# Refining an antibody Fv against a DUF86 domain-containing protein

The starting design is an antibody Fv set against a largely helical site on a DUF86 domain-containing protein from Bacillota.

Target sequence: MYGRCDDINNLNIDLLQQKSTDIIYARKLLNKYAKIPIRAFLADETVISAANYQLIVAIEAAQNICNHLAARVAKKAPTSYSDCYLILRDEGIISDELGSSLAKMAKFRNLLVHKYGNIDNAIVYNIISSGQLDYFNLFLEAVKKLVEE

Starting design: VH: DVQLQESGPSLVKPSQTLSLTCSVTGDSITRGRWSWIRKFPGNRLEYMGYVDFKGRTYYNPSLKSRISITRDTSKNQYYLDLNSVTTEDTATYYCANLNKNYWGQGTLVTVSA VL: DIVLTQSPATLSVTPGNSVSLSCRASQSIKELLHWYQQKSHESPRLLIKFATELQSGIPSRFSGSGSGTDFTLSINSVETEDFGMYFCQQRKTENYTFGGGTKLEIK

Predicted starting complex, target first:
Amino acid sequence: MYGRCDDINNLNIDLLQQKSTDIIYARKLLNKYAKIPIRAFLADETVISAANYQLIVAIEAAQNICNHLAARVAKKAPTSYSDCYLILRDEGIISDELGSSLAKMAKFRNLLVHKYGNIDNAIVYNIISSGQLDYFNLFLEAVKKLVEE
Amino acid sequence: DVQLQESGPSLVKPSQTLSLTCSVTGDSITRGRWSWIRKFPGNRLEYMGYVDFKGRTYYNPSLKSRISITRDTSKNQYYLDLNSVTTEDTATYYCANLNKNYWGQGTLVTVSA
Amino acid sequence: DIVLTQSPATLSVTPGNSVSLSCRASQSIKELLHWYQQKSHESPRLLIKFATELQSGIPSRFSGSGSGTDFTLSINSVETEDFGMYFCQQRKTENYTFGGGTKLEIK
């Protein structure tokens, strides 16, 4: 007779809840920054730094969730940050669109971390203001459905 | 190394239920999404639906009142039931996993009196 | 419901020439479009995934382009084994609908 964790792929609910909260909070702040007109945003180094940091927080939290699901649900080890979302897509855990979009965001994270000071901050502003953050909400909805089912 | 094989009757009478089996070897149906697709005479393809790794289903709205897709994980098989068939359901039926690009060879089912 | 319209319905070509096949979506599907080839009595063969990504094992004379609503499959220097049906498929929604197909035939 299997216990609940064994029966539902041994998911770490506390991890999922913690990282979900991190994403929600980061999105709240990023939405606030996205309301600043682009000229004012690009002229404010403090806001730029805060936006970059919160975007990294959201991406890293989503990555932690993805790695957990890949290991426990898909039973596969990702070869890269972006590969993790492609694994979830290929196993039907998330949609083709969500997987493709989150994989692109994972690649963008490398630019944020490795090209500090040289990134075009207009690109960051476009990401936070163009609705691309909605993919985090869709990801959290997919995780919620997986946990509740 | 992964093989999907459709099986079932090749002739079905109108108003009956068309029932097909997909036998999967080389991968487990406890992972991924497992679909049915059909090709009509005249080379039109129709996506019918899927059953996924948790047993959840999606059905093409045009078929929703007549279609059922189920699975048996102990046999590594999944199934298509299409109710109340007519001659318009005559087609070649394929099982597939689209994300992993697995396709069966297809089986022709003729609906005729 | 997303409708995919393929044109032309039939395309006659002399081997060695190049062709382009069109697929138009009724609404934006971003890059979420696949291209398949199907010859008589065979299962569909995936050629291009996500509009532009060549599937492993497919000859480089095949290529895909487009995003949003307008997509193109190009075959550079058509070979005799390329004749058959070509279908686009959208992957934006769970109803993975196919286009009506283009028949590629010898001129």

Residues are numbered sequentially along each chain, not by an antibody scheme. All structures and binding changes here are computed, not measured in the lab.

Heavy-chain R31, G32, R33 and K100 gather around target E91 and G92, while N99 reaches target D90 and D96. In CDR-H2, F53 rests on target G92, I93 and L146, and K54 and R56 meet the target's C-terminal tail. Light-chain K30, R91 and K92 pair with target D96 or E97, E31 pairs with target K104, and F50 lies against target R89.

Each step alters the working design, meaning the best one so far, and is compared with it.

## Step 1: heavy-chain N99->L/K100->S and light-chain L32->F

Against the starting design, these replacements give far worse predicted binding. They remove heavy-chain N99's hydrogen bond to target D96 and K100's salt bridge to target E91, and enlarge the light-chain residue touching target D96 and E97. The variant cannot be placed reliably, so its contacts are unknown.

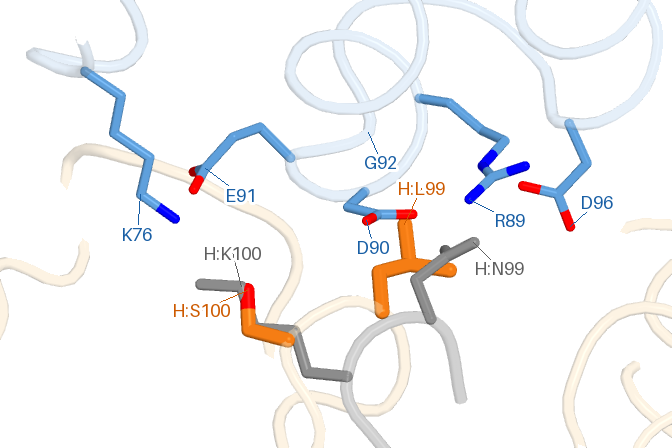
Heavy-chain N99->L/K100->S near target D90, E91 and D96, with old side chains gray, new ones orange and target residues blue. In every panel, a dashed line is a polar contact in that particular model; some don't hold up in repeat predictions, and the text doesn't count them.

## Step 2: heavy-chain R33->Y/N99->T and light-chain K30->S

With this set, predicted binding falls sharply. Heavy-chain R33 lay against target G92, and N99 bonded to target D96. Serine cannot reproduce light-chain K30's salt bridge to target E97 and is probably too short for target Y135. No dependable pose emerges, and no single replacement can be blamed.

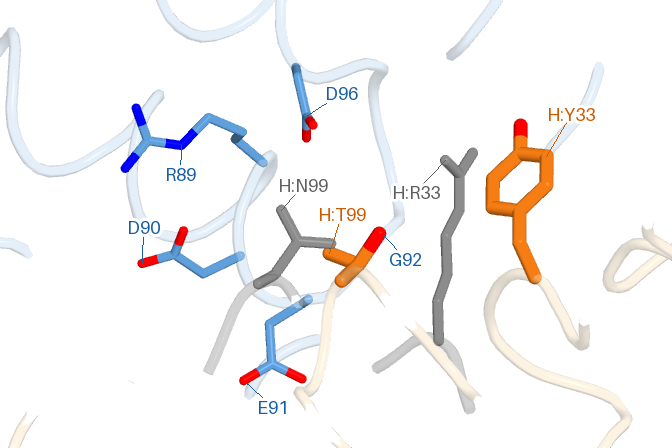
Heavy-chain R33->Y/N99->T near target D90, G92 and D96.

## Step 3: heavy-chain F53->Y

In the complex, F53->Y is predicted to reduce affinity. The ring keeps target I93 and L146 but loses G92. The added hydroxyl may shift it in these surroundings.

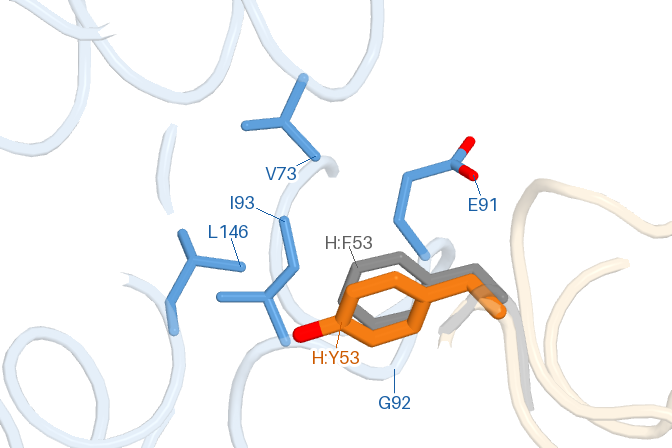
Heavy-chain F53->Y beside target G92, I93 and L146.

## Step 4: heavy-chain G32->L/R56->G and light-chain L32->N

Modelled binding is far worse than for the working design, and the pose is uncertain. Heavy-chain G32 made a backbone-to-backbone hydrogen bond with target E91, a close approach that may leave no room for leucine. Heavy-chain R56's salt bridge to target E149 also goes, and the light-chain leucine against target D96 and E97 turns polar.

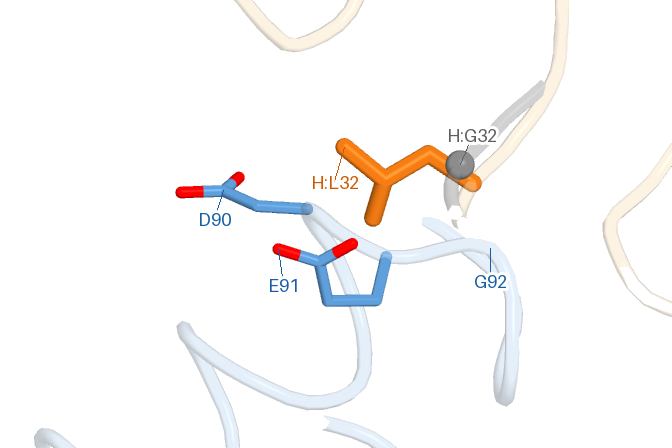
Heavy-chain G32->L, laid onto the earlier pose, near target D90, E91 and G92.

## Step 5: heavy-chain R56->F

Expected binding goes down with R56->F. A salt bridge to target E149 gives way to ring contact with target K145, and heavy-chain K54 stops touching E149. Here the new contact apparently does not repay those losses.

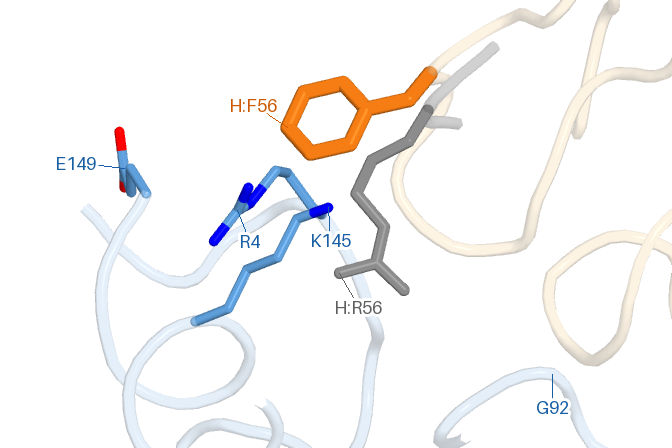
Heavy-chain R56->F near target K145 and E149.

## Step 6: heavy-chain I29->V/F53->Y/R56->H

This variant is predicted to enhance affinity and becomes the working design. Position 29 makes no steady contact before or after. Y53 keeps target G92, I93 and L146 and adds K145, while H56 gives up target E149 to rest on K145. Heavy-chain K54 also moves onto K145, D52 forms a salt bridge with it, and R31 gains one with target E91.

CDR-H2 seems to reorganize around target K145. Since Y53 alone fared worse and position 56 again loses its salt bridge, context evidently matters, and the credit belongs to the set.

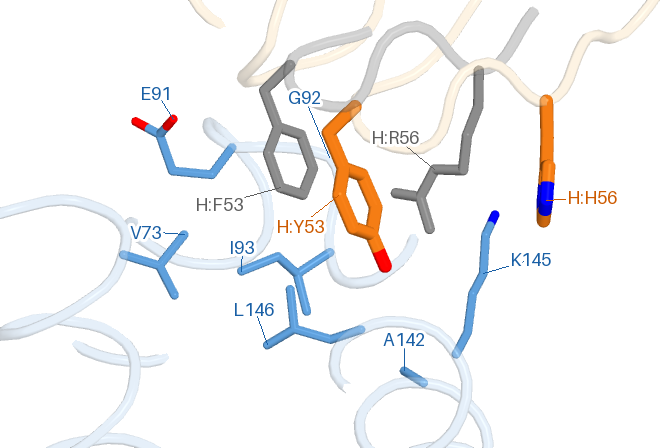
Heavy-chain F53->Y/R56->H near target G92, I93, K145 and L146.

## Step 7: heavy-chain S28->W

S28->W gives better predicted binding than the working design and is carried forward. Neither residue touches the target steadily. Heavy-chain N99 switches its hydrogen bond from target D96 to the backbone of target R89. An indirect effect on loop shape is possible, but the contacts do not explain the gain.

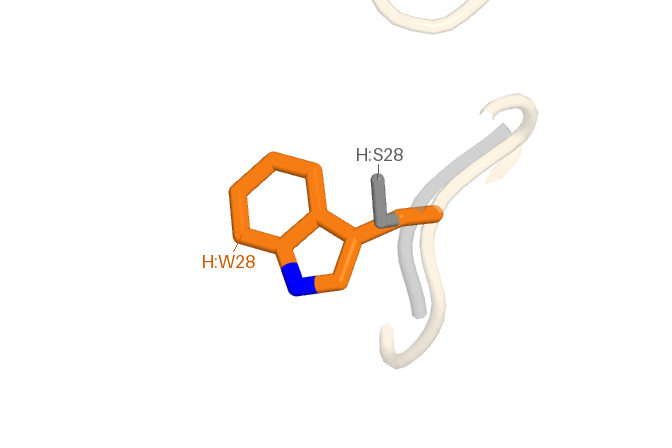
Heavy-chain S28->W, with no target residue close enough to be drawn.

## Step 8: heavy-chain G32->R/Y53->S/N99->D

With these replacements, computed binding drops steeply and no trustworthy pose is found. Arginine may crowd the backbone bond to target E91, and serine removes the ring covering target G92, I93, K145 and L146. Aspartate puts negative charge where N99 touched target D90. Any of these could contribute.

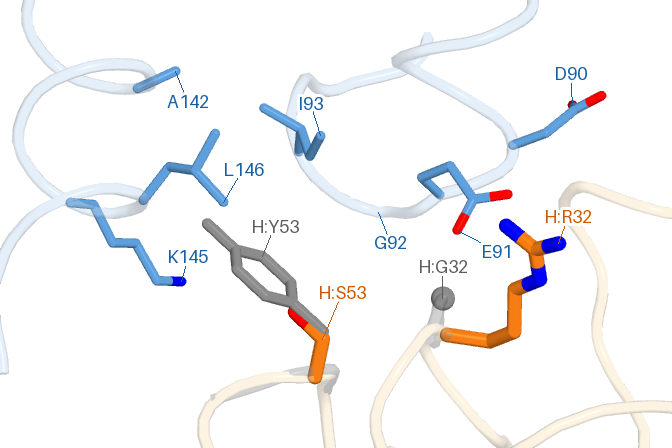
Heavy-chain G32->R/Y53->S, laid onto the earlier pose, near target E91, G92, I93 and L146.

## Step 9: heavy-chain R31->N/K100->E and light-chain K92->E

This combination is predicted to reduce affinity greatly, and its placement is unresolved. Heavy-chain R31 bonded to the backbone of target V73 and touched E91. The lysines formed salt bridges, heavy-chain K100 with target E91 and light-chain K92 with target E97, so reversing their charges plausibly turns attraction into repulsion.

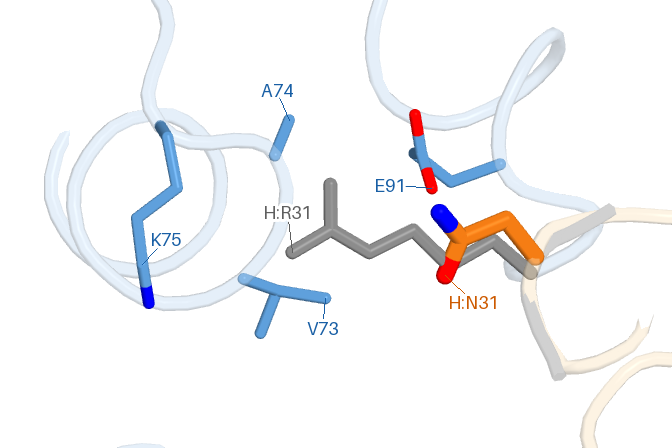
Heavy-chain R31->N, laid onto the earlier pose, near target V73, A74 and E91.

## Step 10: heavy-chain K54->F

K54->F gives far worse modelled binding than the working design. Lysine hydrogen-bonded to the backbones of target K145, L146 and E148. Phenylalanine touches K145, L146 and E149 but cannot donate such bonds. Heavy-chain D52 also loses its salt bridge, and new bonds from heavy-chain R33 to target I94 and D96 do not compensate. The lysine amine probably anchors the loop on exposed carbonyls where the target helix ends.

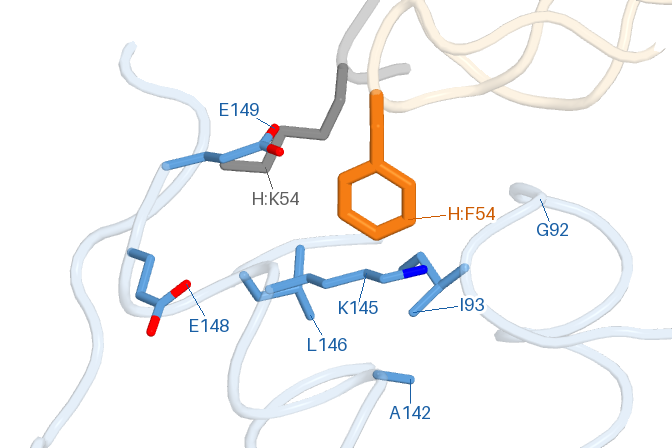
Heavy-chain K54->F near target K145, L146, E148 and E149.

## Step 11: heavy-chain R31->Y/K54->R/N99->H

Predicted binding goes far down with this trio, which yields no reliable pose. The original residues all bonded to target backbone: R31 at V73, K54 at the helix end and N99 at R89. Arginine preserves K54's charge but changes its shape, and whether it would serve alone is untested.

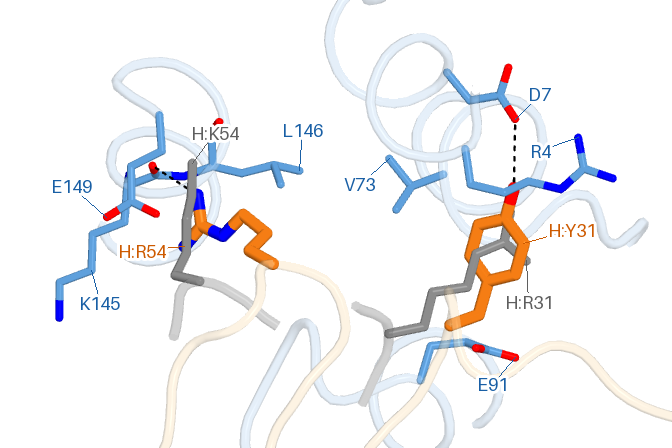
Heavy-chain R31->Y/K54->R near target V73, E91, K145 and L146.

## Step 12: light-chain F50->G

F50->G is predicted to be roughly neutral for affinity, and the working design keeps phenylalanine. The ring lay against target L86, R89 and S100, whereas glycine makes no steady contact. Heavy-chain N99 returns from target R89 to D96, and light-chain K49 comes near the like-charged R89. The ring's contacts apparently contribute little on balance.

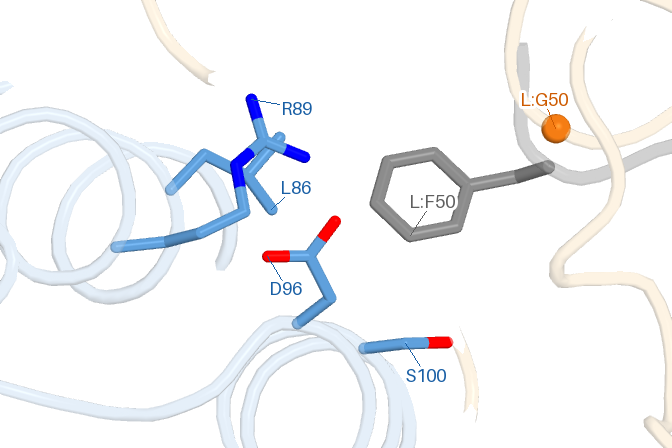
Light-chain F50->G near target L86, R89 and S100.

## Step 13: heavy-chain G32->K/Y53->N and light-chain F50->K

Relative to the working design, expected binding is far worse, with no settled pose. As in step 8, heavy-chain G32 gains bulk beside target E91 and Y53 loses its ring. Light-chain K50 could also repel target R89, but these effects cannot be separated.

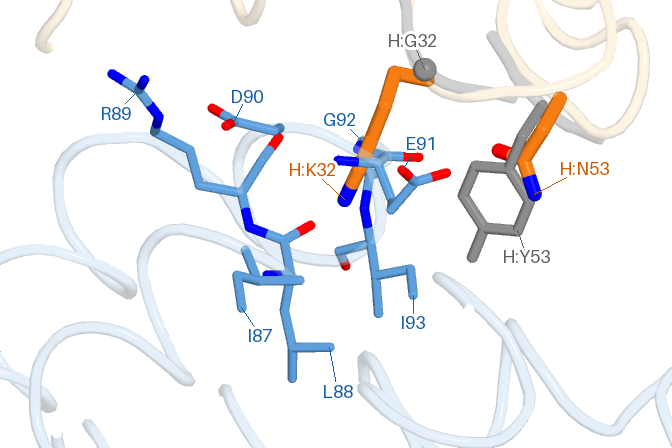
Heavy-chain G32->K/Y53->N, laid onto the earlier pose, near target E91, G92 and I93.

## Step 14: heavy-chain K54->Q and light-chain L32->N/K92->N

Here computed binding falls a long way, and the new contacts cannot be read with confidence. Neutral amides replace the heavy-chain amine at the target's helix end and the light-chain residues touching target D96 and E97. Losing both positive charges, including the salt bridge to E97, is a plausible cause.

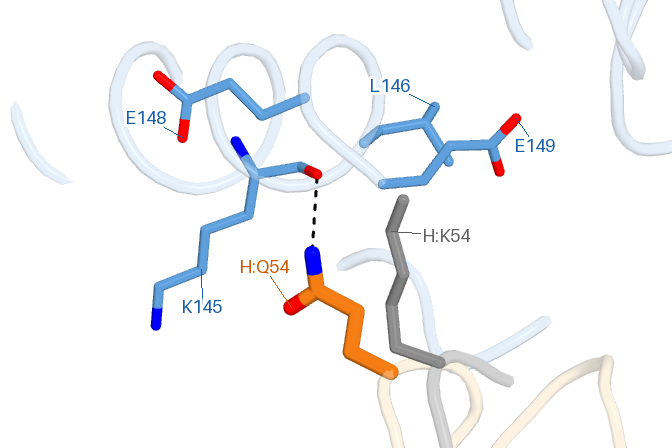
Heavy-chain K54->Q near target K145, L146 and E148.

## Step 15: heavy-chain Y53->R

In the complex, Y53->R is predicted to weaken affinity greatly. Arginine abandons target G92, I93, K145 and L146 for a salt bridge with E149. Heavy-chain K54 also pairs with E149, and both it and D52 lose target K145. Salt bridges to the tail seem a poor substitute for a ring on this largely nonpolar patch.

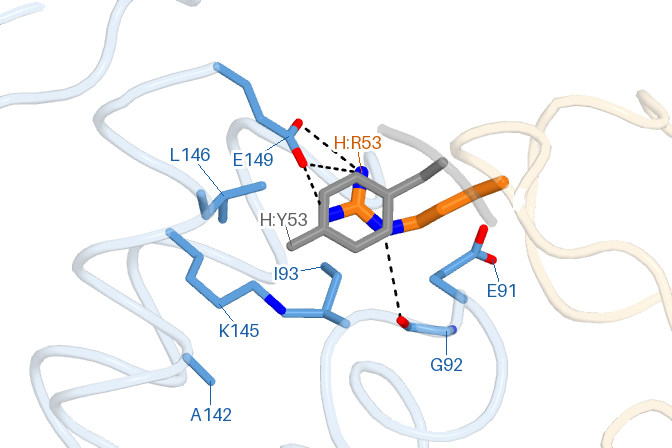
Heavy-chain Y53->R near target I93, K145, L146 and E149.

## Step 16: heavy-chain D52->Q

D52->Q gives far worse predicted binding than the working design. The salt bridge to target K145 disappears, and glutamine only grazes target G92. Heavy-chain Y53 loses target G92 and I93, and K54 loses its bond to the K145 backbone, suggesting that the short, charged aspartate positions its neighbours.

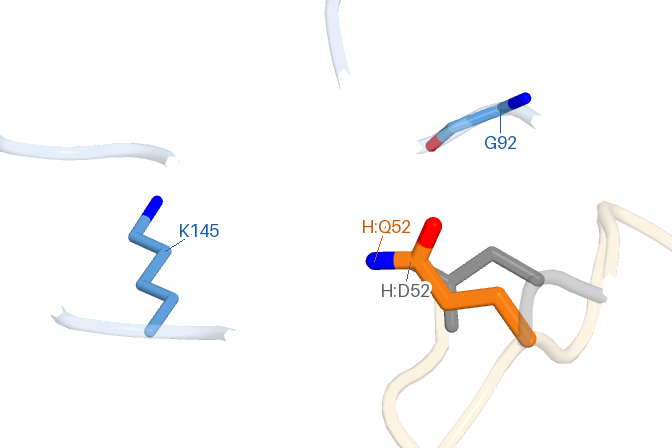
Heavy-chain D52->Q near target G92 and K145.

## Step 17: light-chain H34->Y

With H34->Y, modelled binding goes up, and the replacement is kept. Histidine only brushed target R89 and D96, while tyrosine hydrogen-bonds to D96. Its longer reach probably brings the hydroxyl within range of the carboxylate.

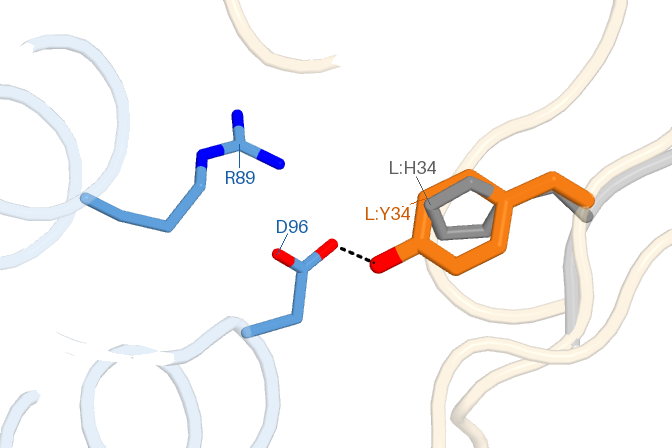
Light-chain H34->Y near target R89 and D96.

## What this target wants from a binder

The best design carries heavy-chain S28->W/I29->V/F53->Y/R56->H and light-chain H34->Y. It is predicted to bind far better than the start, with a confidently modelled interface.

Final design: VH: DVQLQESGPSLVKPSQTLSLTCSVTGDWVTRGRWSWIRKFPGNRLEYMGYVDYKGHTYYNPSLKSRISITRDTSKNQYYLDLNSVTTEDTATYYCANLNKNYWGQGTLVTVSA VL: DIVLTQSPATLSVTPGNSVSLSCRASQSIKELLYWYQQKSHESPRLLIKFATELQSGIPSRFSGSGSGTDFTLSINSVETEDFGMYFCQQRKTENYTFGGGTKLEIK

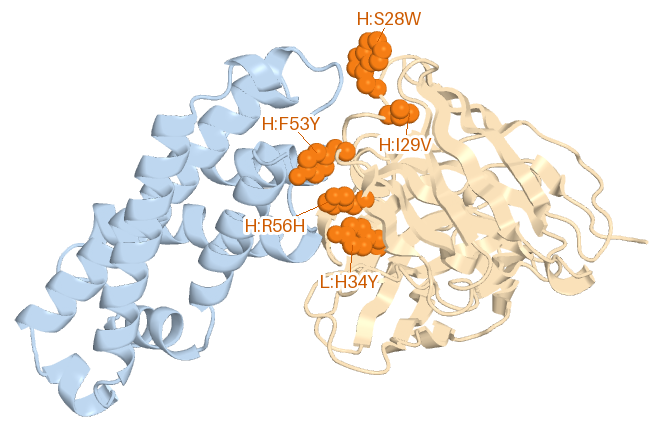
The final complex, with the target pale blue, the binder pale orange and side chains that differ from the start shown as orange spheres.

The predictions most clearly favor a CDR-H2 fitted to the target's last helix. Heavy-chain position 52 calls for an acid facing target K145, 53 for an aromatic ring over target G92, I93 and L146, and 54 for a lysine bonding to the helix-end backbone. Heavy-chain H56 and V29 are supported only together with Y53, and the benefit of W28 remains unexplained.

Along the target's acidic stretch, the predictions favor a hydrogen-bond donor that reaches D96, as light-chain Y34 does. They also support keeping heavy-chain R31 and K100 at target E91, light-chain K30 and K92 at target E97, and heavy-chain G32 and N99 against the target backbone, although these were altered only in groups. Light-chain F50 appears dispensable.

The changes to avoid, on these predictions, are neutralizing heavy-chain D52, making K54 hydrophobic and trading the ring at 53 for a charge. Bulk at heavy-chain 32 and acids facing target D90, E91 or E97 also look risky.